Scientist: The target is a DUF7344 domain-containing protein from Natrarchaeobius, possibly just one domain of it, and the site spans helices and loops.

Its sequence is: MNDRSVSVSELREADLDHSVEELLRLFSDPSVRATIRWLYERPDTTIDELASVIVAEQAADEATIATESEYERERIRLHHVVLPRLDDHDMITYEYDSGTVTETDIHEAIRSFLGVDTDERPS

The starting 69-residue minibinder is: SNLPRYVAQPEPGSVRLNAIEDGEFRRYIYEIKDGELFVREKDEPEFEKIKLEDLPEALQKVIKEAANQ

Backbone model:
């Protein structure tokens, strides 16, 4: 059985402020998942670090180095789309002026669903 | 995996490199001076001379392009 099936039931039973369907749409975005993953046991970061992490991982999967253009494109998307969505769901606080991203409230059930709080912490 | 996780931001004669190493964010500055290559970590004052051929091929290409600007 896929652990994700069990985790969906846990999302539904956690009585979160958002519907499971809404959360699944939010988590379909790889940059959303990457942001939540990067914040695990790292309660703050910056948009610059997030953009770097996201594009560098994508480039490494293709055995390449992320370019400045890819980094800037991701930074723009984080600024206009990804971080505002997470802020609107009360999972982070995004401070536009400093570029600071702080974890506000990411429920344990969400971390379990995304497989973040398990034994495979990125090193 | 073993693949480097890098973002390269080239400038004339230099490359700023953002790297994720062992889950940590690092910033490096590569400079090309008189045909020789130097590197330092952003918060370190001293450059170290290195050989271009010791770097991953993809990074070598980025550095060569920056040297030609």
């Amino acid at each position: 059985m896929n652990d994700r099936s069990v985790s969906v039931s846990e999302l539904r039973e956690a009585d979160l402020d958002h519907s499971v369907e809404e959360l699944l749409r939010l988590f379909s975005d790889p940059s959303v998942r990457a942001t939540i993953r990067w914040l695990y046991e790292r309660p703050d970061t910056t948009i610059d670090e997030l953009a770097s992490v996201i594009v560098a991982e994508q480039a490494a999967d293709e055995a390449t180095i992320a370019t400045e253009s890819e980094y800037e494109r991701e930074r723009i998307r984080l600024h206009h789309v990804v971080l505002p969505r997470l802020d609107d769901h009360d999972m982070i606080t995004y401070e536009y002026d400093s570029g600071t991203v702080t974890e506000t409230d990411i429920h344990e059930a969400i971390r379990s669903f995304l497989g973040v709080d398990t034994d495979e912490r990125p090193s | 995996s073993n693949l480097p996780r890098y973002v390269a931001q080239p400038e004339p004669g230099s490359v700023r490199l953002n790297a994720i190493e062992d889950g940590e964010f690092r910033r490096y500055i590569y400079e090309i001076k008189d045909g020789e290559l130097f590197v330092r970590e952003k918060d370190e004052p001293e450059f170290e001379k290195i050989k271009l051929e010791d770097l991953p091929e993809a990074l070598q290409k980025v550095i060569k392009e920056a040297a030609n600007q």

How do they meet?

Colleague: The binder's first strand forms backbone hydrogen bonds with target A66 and E68, while its second and third strands face the target helix carrying E49, S52 and V53. All structures and outcomes here are computed predictions, not measurements.

Scientist: How would F25Q change the binder's engagement with the target?

Colleague: Predicted engagement weakens greatly. Binder F25, on strand 3, rests against target E49 and S52, and with glutamine no reliable pose emerges. A flexible amide probably cannot replace the ring's broad packing surface.

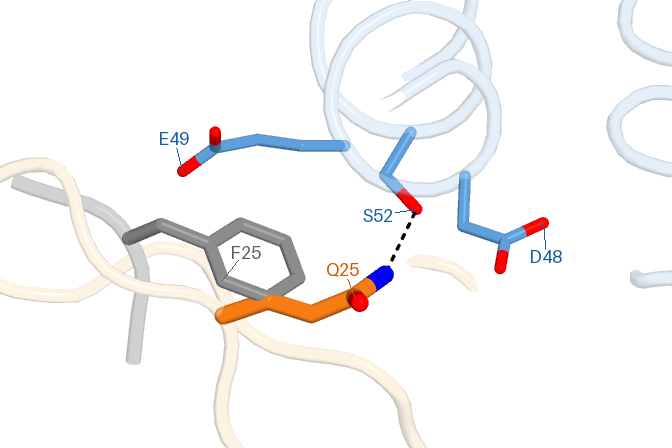
F25Q near target D48, E49 and S52, with the old side chain gray, the new orange and target residues blue. Each close-up shows one of several predicted models, with close polar atoms joined by dashes; the text goes by what most predictions agree on, which may be fewer bonds.

Scientist: Is E41R likely to make the binder stickier?

Colleague: No, predicted binding is about the same, so the starting design remains the current lead. Neither side chain on strand 4 steadily touches the target, which may explain why reversing the charge matters little.

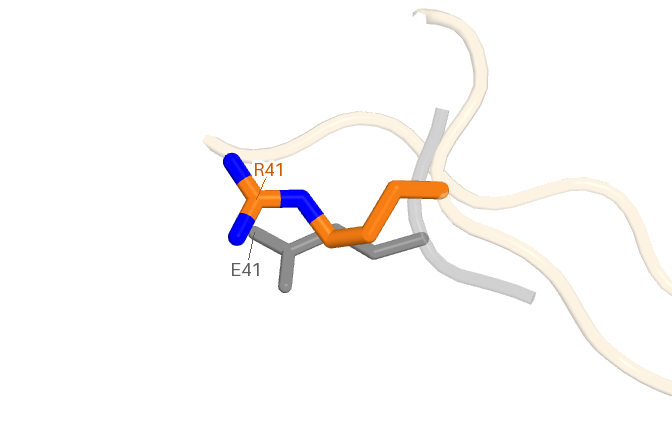
E41R, with no target residue close enough to draw.

Scientist: Would you expect Q9F/R27K to loosen the binder's hold?

Colleague: No, the modelled hold tightens greatly, and this becomes the current lead. On strand 1, binder Q9 touches only target E68, whereas F9 also reaches Y71, a natural partner for an aromatic ring. On strand 3, K27 forms a salt bridge with target D48, where R27 had no steady contact. Binder E24 also pairs with target R42, while binder V7 loses target A56. This variant alone cannot apportion the credit.

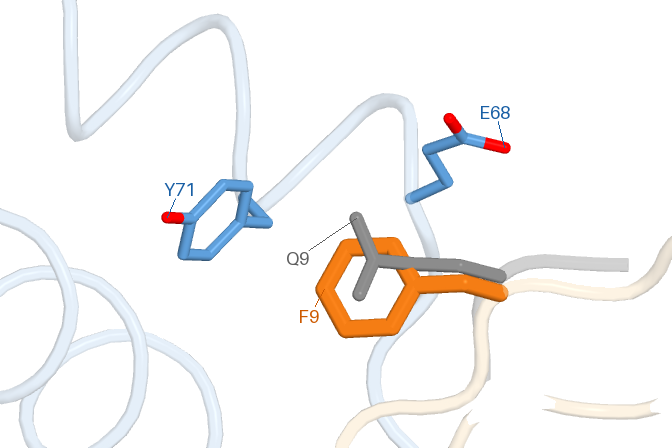
Q9F beside target E68 and Y71.

Scientist: Verdict on R5V/Y6N?

Colleague: Strongly detrimental, by prediction. On strand 1, binder R5 spans target A56 and A60, but the shorter valine reaches only A56. Asparagine keeps Y6's backbone hydrogen bond to target A66 but loses its packing against I65. Either loss could contribute.

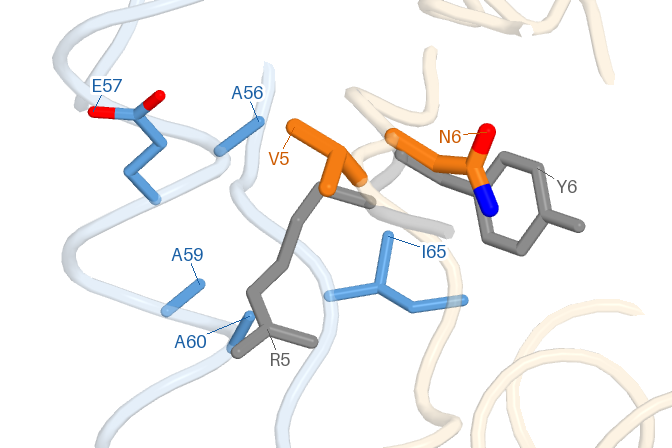
R5V/Y6N near target A56, A60 and I65.

Scientist: How would you classify V7M/F25L for predicted affinity?

Colleague: Strongly affinity-reducing in the model, with no dependable pose. Binder V7 nestles among target S52, V55, A66 and Y71, where methionine may be too long. Leucine removes the ring lying against target W38, E49 and S52. The two effects cannot be separated.

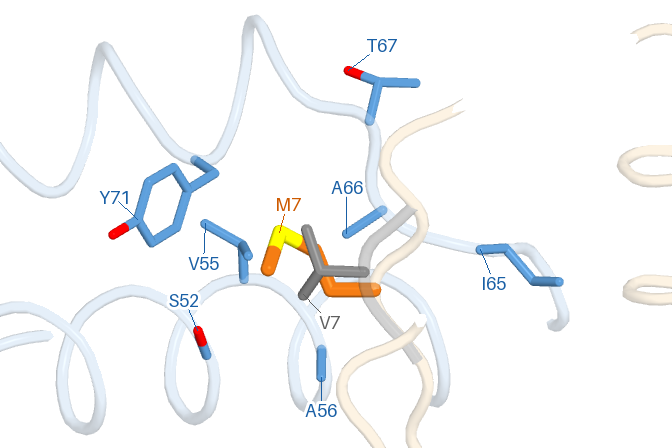
V7M among target S52, V55, A66 and Y71.

Scientist: What would F9S do to engagement?

Colleague: It weakens predicted engagement. Serine still touches target E68 but loses Y71, suggesting that the binder's phenyl ring earns its place by reaching that tyrosine.

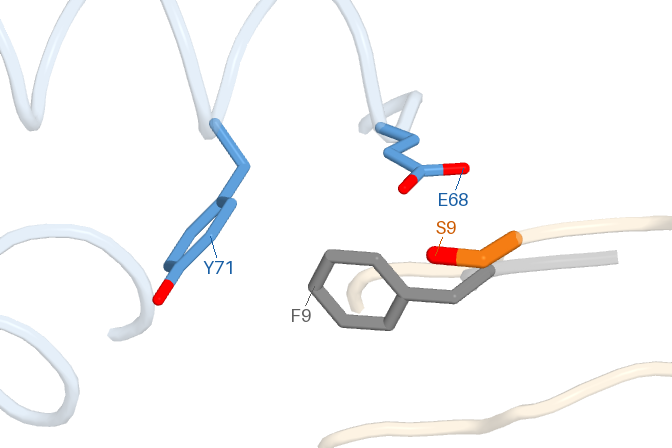
F9S beside target E68 and Y71.

Scientist: Is Y6W likely to give a stickier binder?

Colleague: No, the prediction is essentially unchanged, and the current lead keeps Y6. Tryptophan preserves both the packing against target I65 and the backbone bond to A66, so either ring seems adequate. Added contacts from binder L3 to target A63 and binder V7 to target A56 bring no clear benefit.

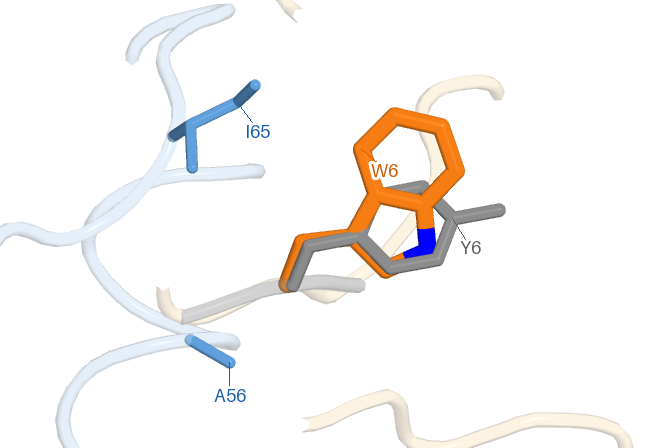
Y6W near target A56 and I65.

Scientist: Would you expect F9Y/I20F to loosen the hold?

Colleague: Yes, the predicted hold loosens greatly, and the binder's placement becomes uncertain. Binder F9, against target E68 and Y71, acquires a hydroxyl, while I20, on strand 2 against target V53, becomes bulkier. Either could disturb the fit.

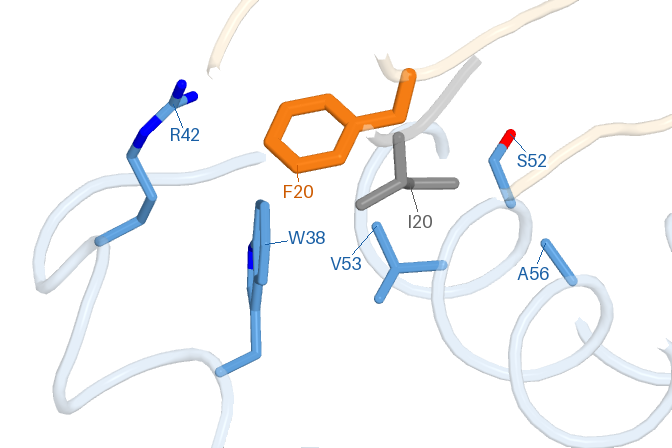
I20F near target W38, R42, S52, V53 and A56.

Scientist: Your verdict on F25K?

Colleague: Predicted to be highly detrimental, with no trustworthy pose. Lysine might seem a match for target E49, but its charge apparently cannot substitute for the ring's packing against target W38, E49 and S52.

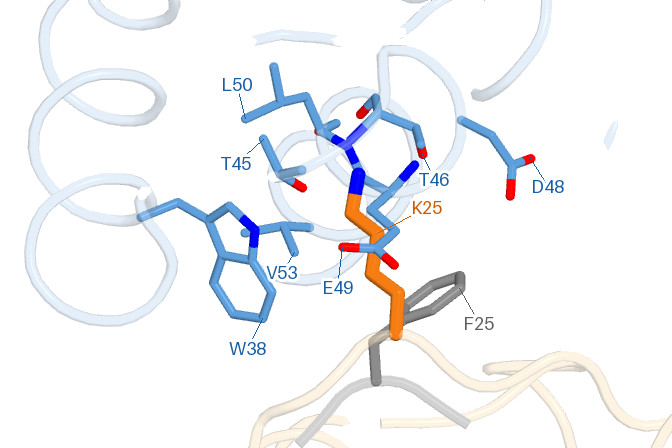
F25K overlaid on the earlier pose, near target W38, D48, E49 and V53.

Scientist: Does L3E/R5A count as affinity-enhancing, affinity-reducing or neutral?

Colleague: Computed affinity falls sharply. Neither leucine nor glutamate at binder loop position 3 makes steady contact, while alanine gives up R5's contacts with target A56 and A60. The binder shifts, and its E24 loses the salt bridge to target R42. Lost packing or a more negative charge near an acidic target could be responsible.

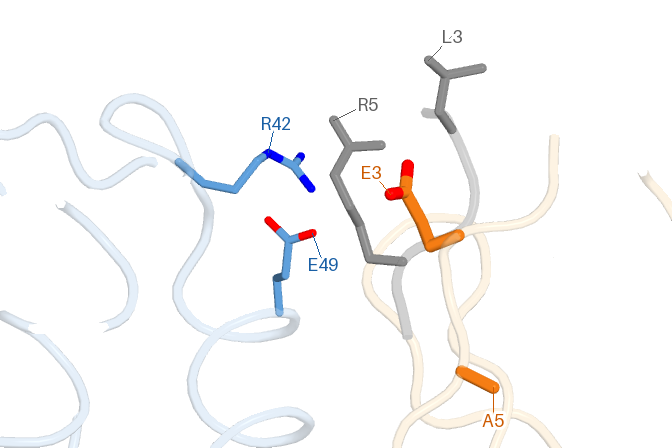
L3E/R5A, with the earlier binder overlaid on the variant's pose and target R42 and E49 drawn.

Scientist: How would F9Y alone change engagement?

Colleague: Modelled engagement drops steeply. Tyrosine keeps target E68 but loses Y71, and new contacts elsewhere do not compensate. Serine loses the same contact at less cost, so the hydroxyl may also be awkward to accommodate at the ring's tip.

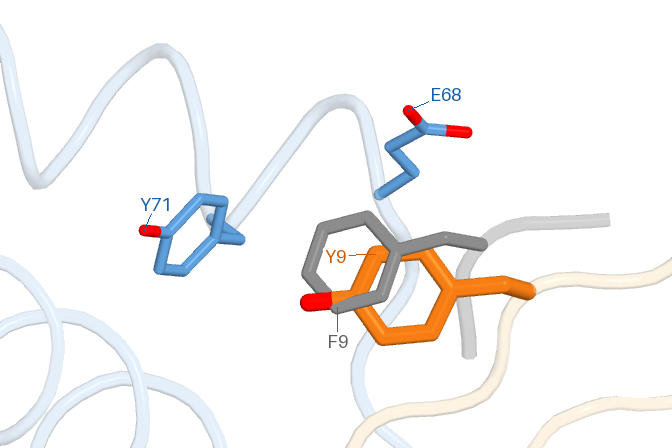
F9Y beside target E68 and Y71.

Scientist: Is Y6M/F25D likely to be stickier?

Colleague: No, it is predicted to be far less sticky, without a credible pose. The binder loses one ring against target I65 and another against W38, E49 and S52. Aspartate may also repel target E49, though neither mutation is isolated here.

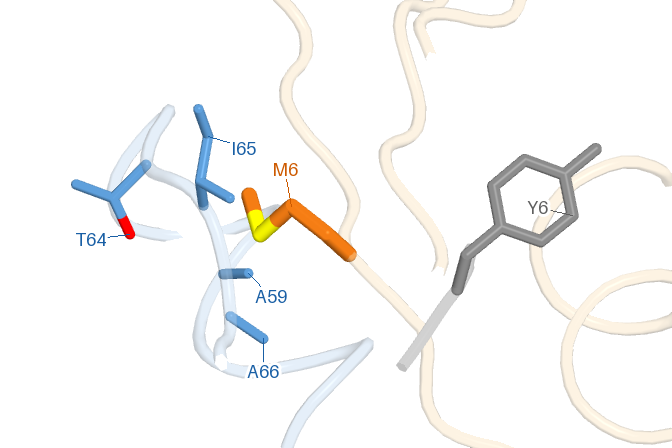
Y6M near target A59, T64, I65 and A66.

Scientist: Should we expect F25W to loosen the hold?

Colleague: Yes, greatly, according to the prediction. Tryptophan keeps phenylalanine's contacts with target W38, E49 and S52 and adds V53, but binder E24 loses its salt bridge to target R42. The larger ring may strain the surrounding fit.

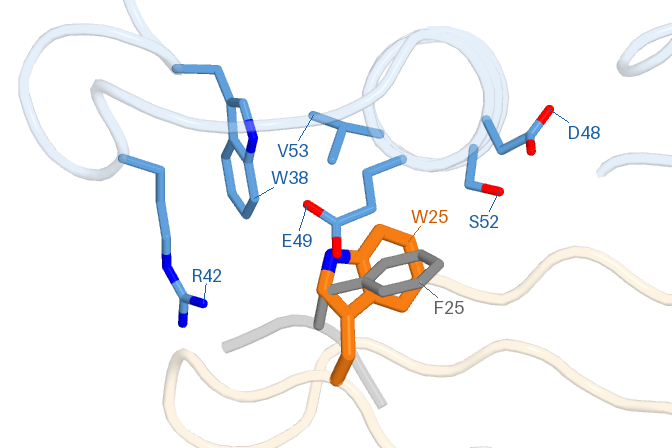
F25W among target W38, R42, E49, S52 and V53.

Scientist: Verdict on Y6L/F9P?

Colleague: Severely detrimental in the model, which finds no convincing pose. The rings against target I65, E68 and Y71 are gone, and proline may distort the binder strand that bonds to the target's backbone. Their separate costs are unknown.

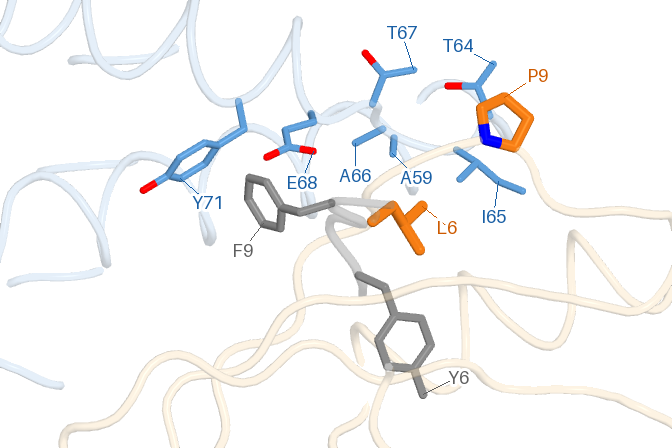
Y6L/F9P near target I65, A66, E68 and Y71.

Scientist: How would you classify L3N?

Colleague: Affinity-enhancing by prediction, and it becomes the current lead. Where binder L3 has no steady contact, asparagine hydrogen-bonds to the backbone of target A60 and sits against A60 and A63. A small amide seems well suited to the accessible backbone at this helix end.

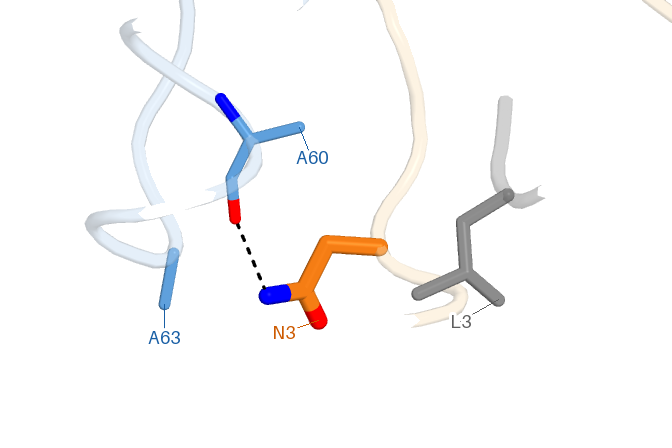
L3N near target A60 and A63, with the earlier binder overlaid on the variant's pose.

Scientist: How would F9Y/E24F alter engagement?

Colleague: It weakens predicted engagement. Tyrosine again loses target Y71, and binder V7 loses target V55 and Y71. Binder E24 only grazes target R42 in the current lead, and phenylalanine there finds no steady partner. The loss of Y71 echoes F9Y alone, but E24F's share is unclear.

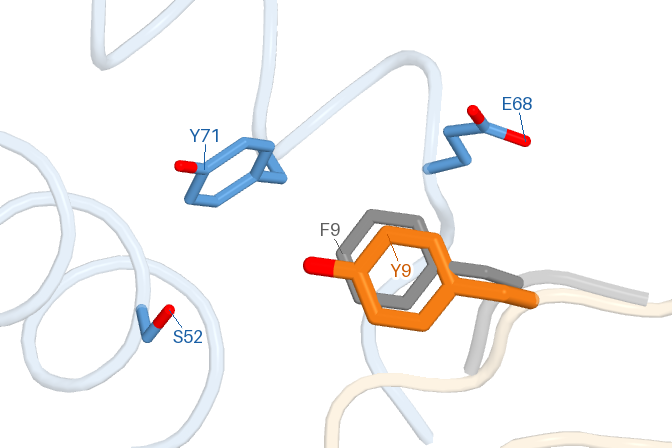
F9Y near target S52, E68 and Y71.

Scientist: Is P4F/V7M likely to make it stickier?

Colleague: No, far less sticky by prediction, with no reliable placement. Binder loop residue P4 only brushes target A60 and T64, whereas V7 is enclosed by target S52, V55, A56, A66 and Y71. Methionine may crowd that space, though replacing proline could also unsettle the loop.

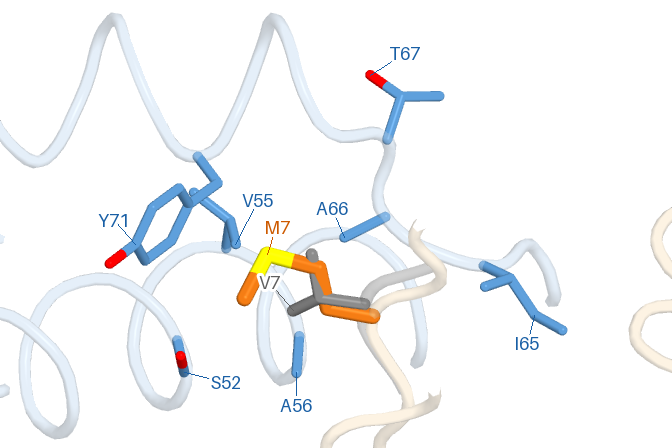
V7M among target S52, V55, A56, A66 and Y71.

Scientist: Would you expect I20A to loosen the hold?

Colleague: Yes, the computed hold loosens drastically, leaving no well-defined pose. Binder I20 lies against target W38 and V53, and alanine is probably too short to cover that hydrophobic patch.

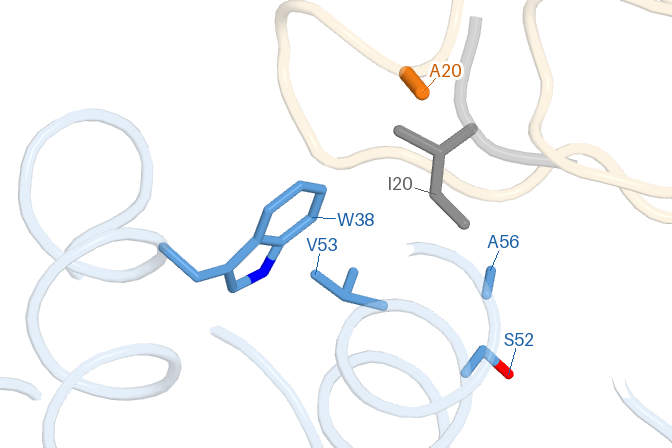
I20A overlaid on the earlier pose, near target W38, S52, V53 and A56.

Scientist: Verdict on F25W with N3 in place?

Colleague: Again predicted to be strongly detrimental. Binder F25 here touches target E49 and S52, and tryptophan adds W38 and V53. The contacts do not explain the loss, but they show that touching more residues need not mean a better fit.

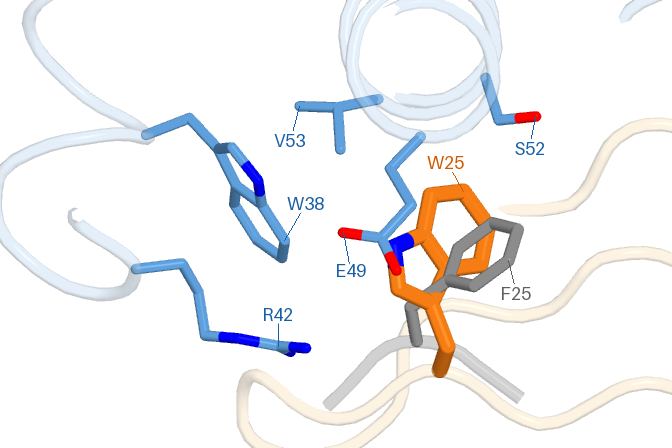
F25W beside target W38, R42, E49, S52 and V53.

Scientist: Which design comes out best overall?

Colleague: The one carrying L3N/Q9F/R27K, predicted to bind far better than the start, with a confidently modelled interface.

Its sequence is: SNNPRYVAFPEPGSVRLNAIEDGEFRKYIYEIKDGELFVREKDEPEFEKIKLEDLPEALQKVIKEAANQ

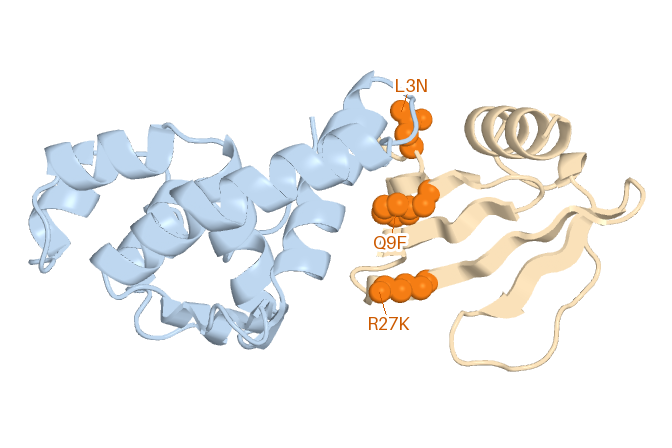
The final complex, with the target pale blue, the binder pale orange and side chains that differ from the start as orange spheres.

Scientist: So what does this target want from a binder?

Colleague: The predictions favor a first strand bonded through its backbone to target A66. Along it, they favor tyrosine or tryptophan at binder position 6 against target I65, and phenylalanine at 9 reaching target Y71. Long R5 and compact V7 look worth keeping, though that evidence comes from paired mutations. In the preceding loop, asparagine at 3 suits the backbone of target A60.

On the neighboring strands, they favor binder I20 over target W38 and V53, and binder F25 against target E49 and S52. Binder K27's role is uncertain, since its salt bridge is not among the final contacts.

They disfavor serine or tyrosine at binder position 9, alanine at 20, and polar, charged or larger side chains at 25. Although the target is acidic, the predictions mainly reward closely fitted nonpolar packing and hydrogen bonds to its backbone.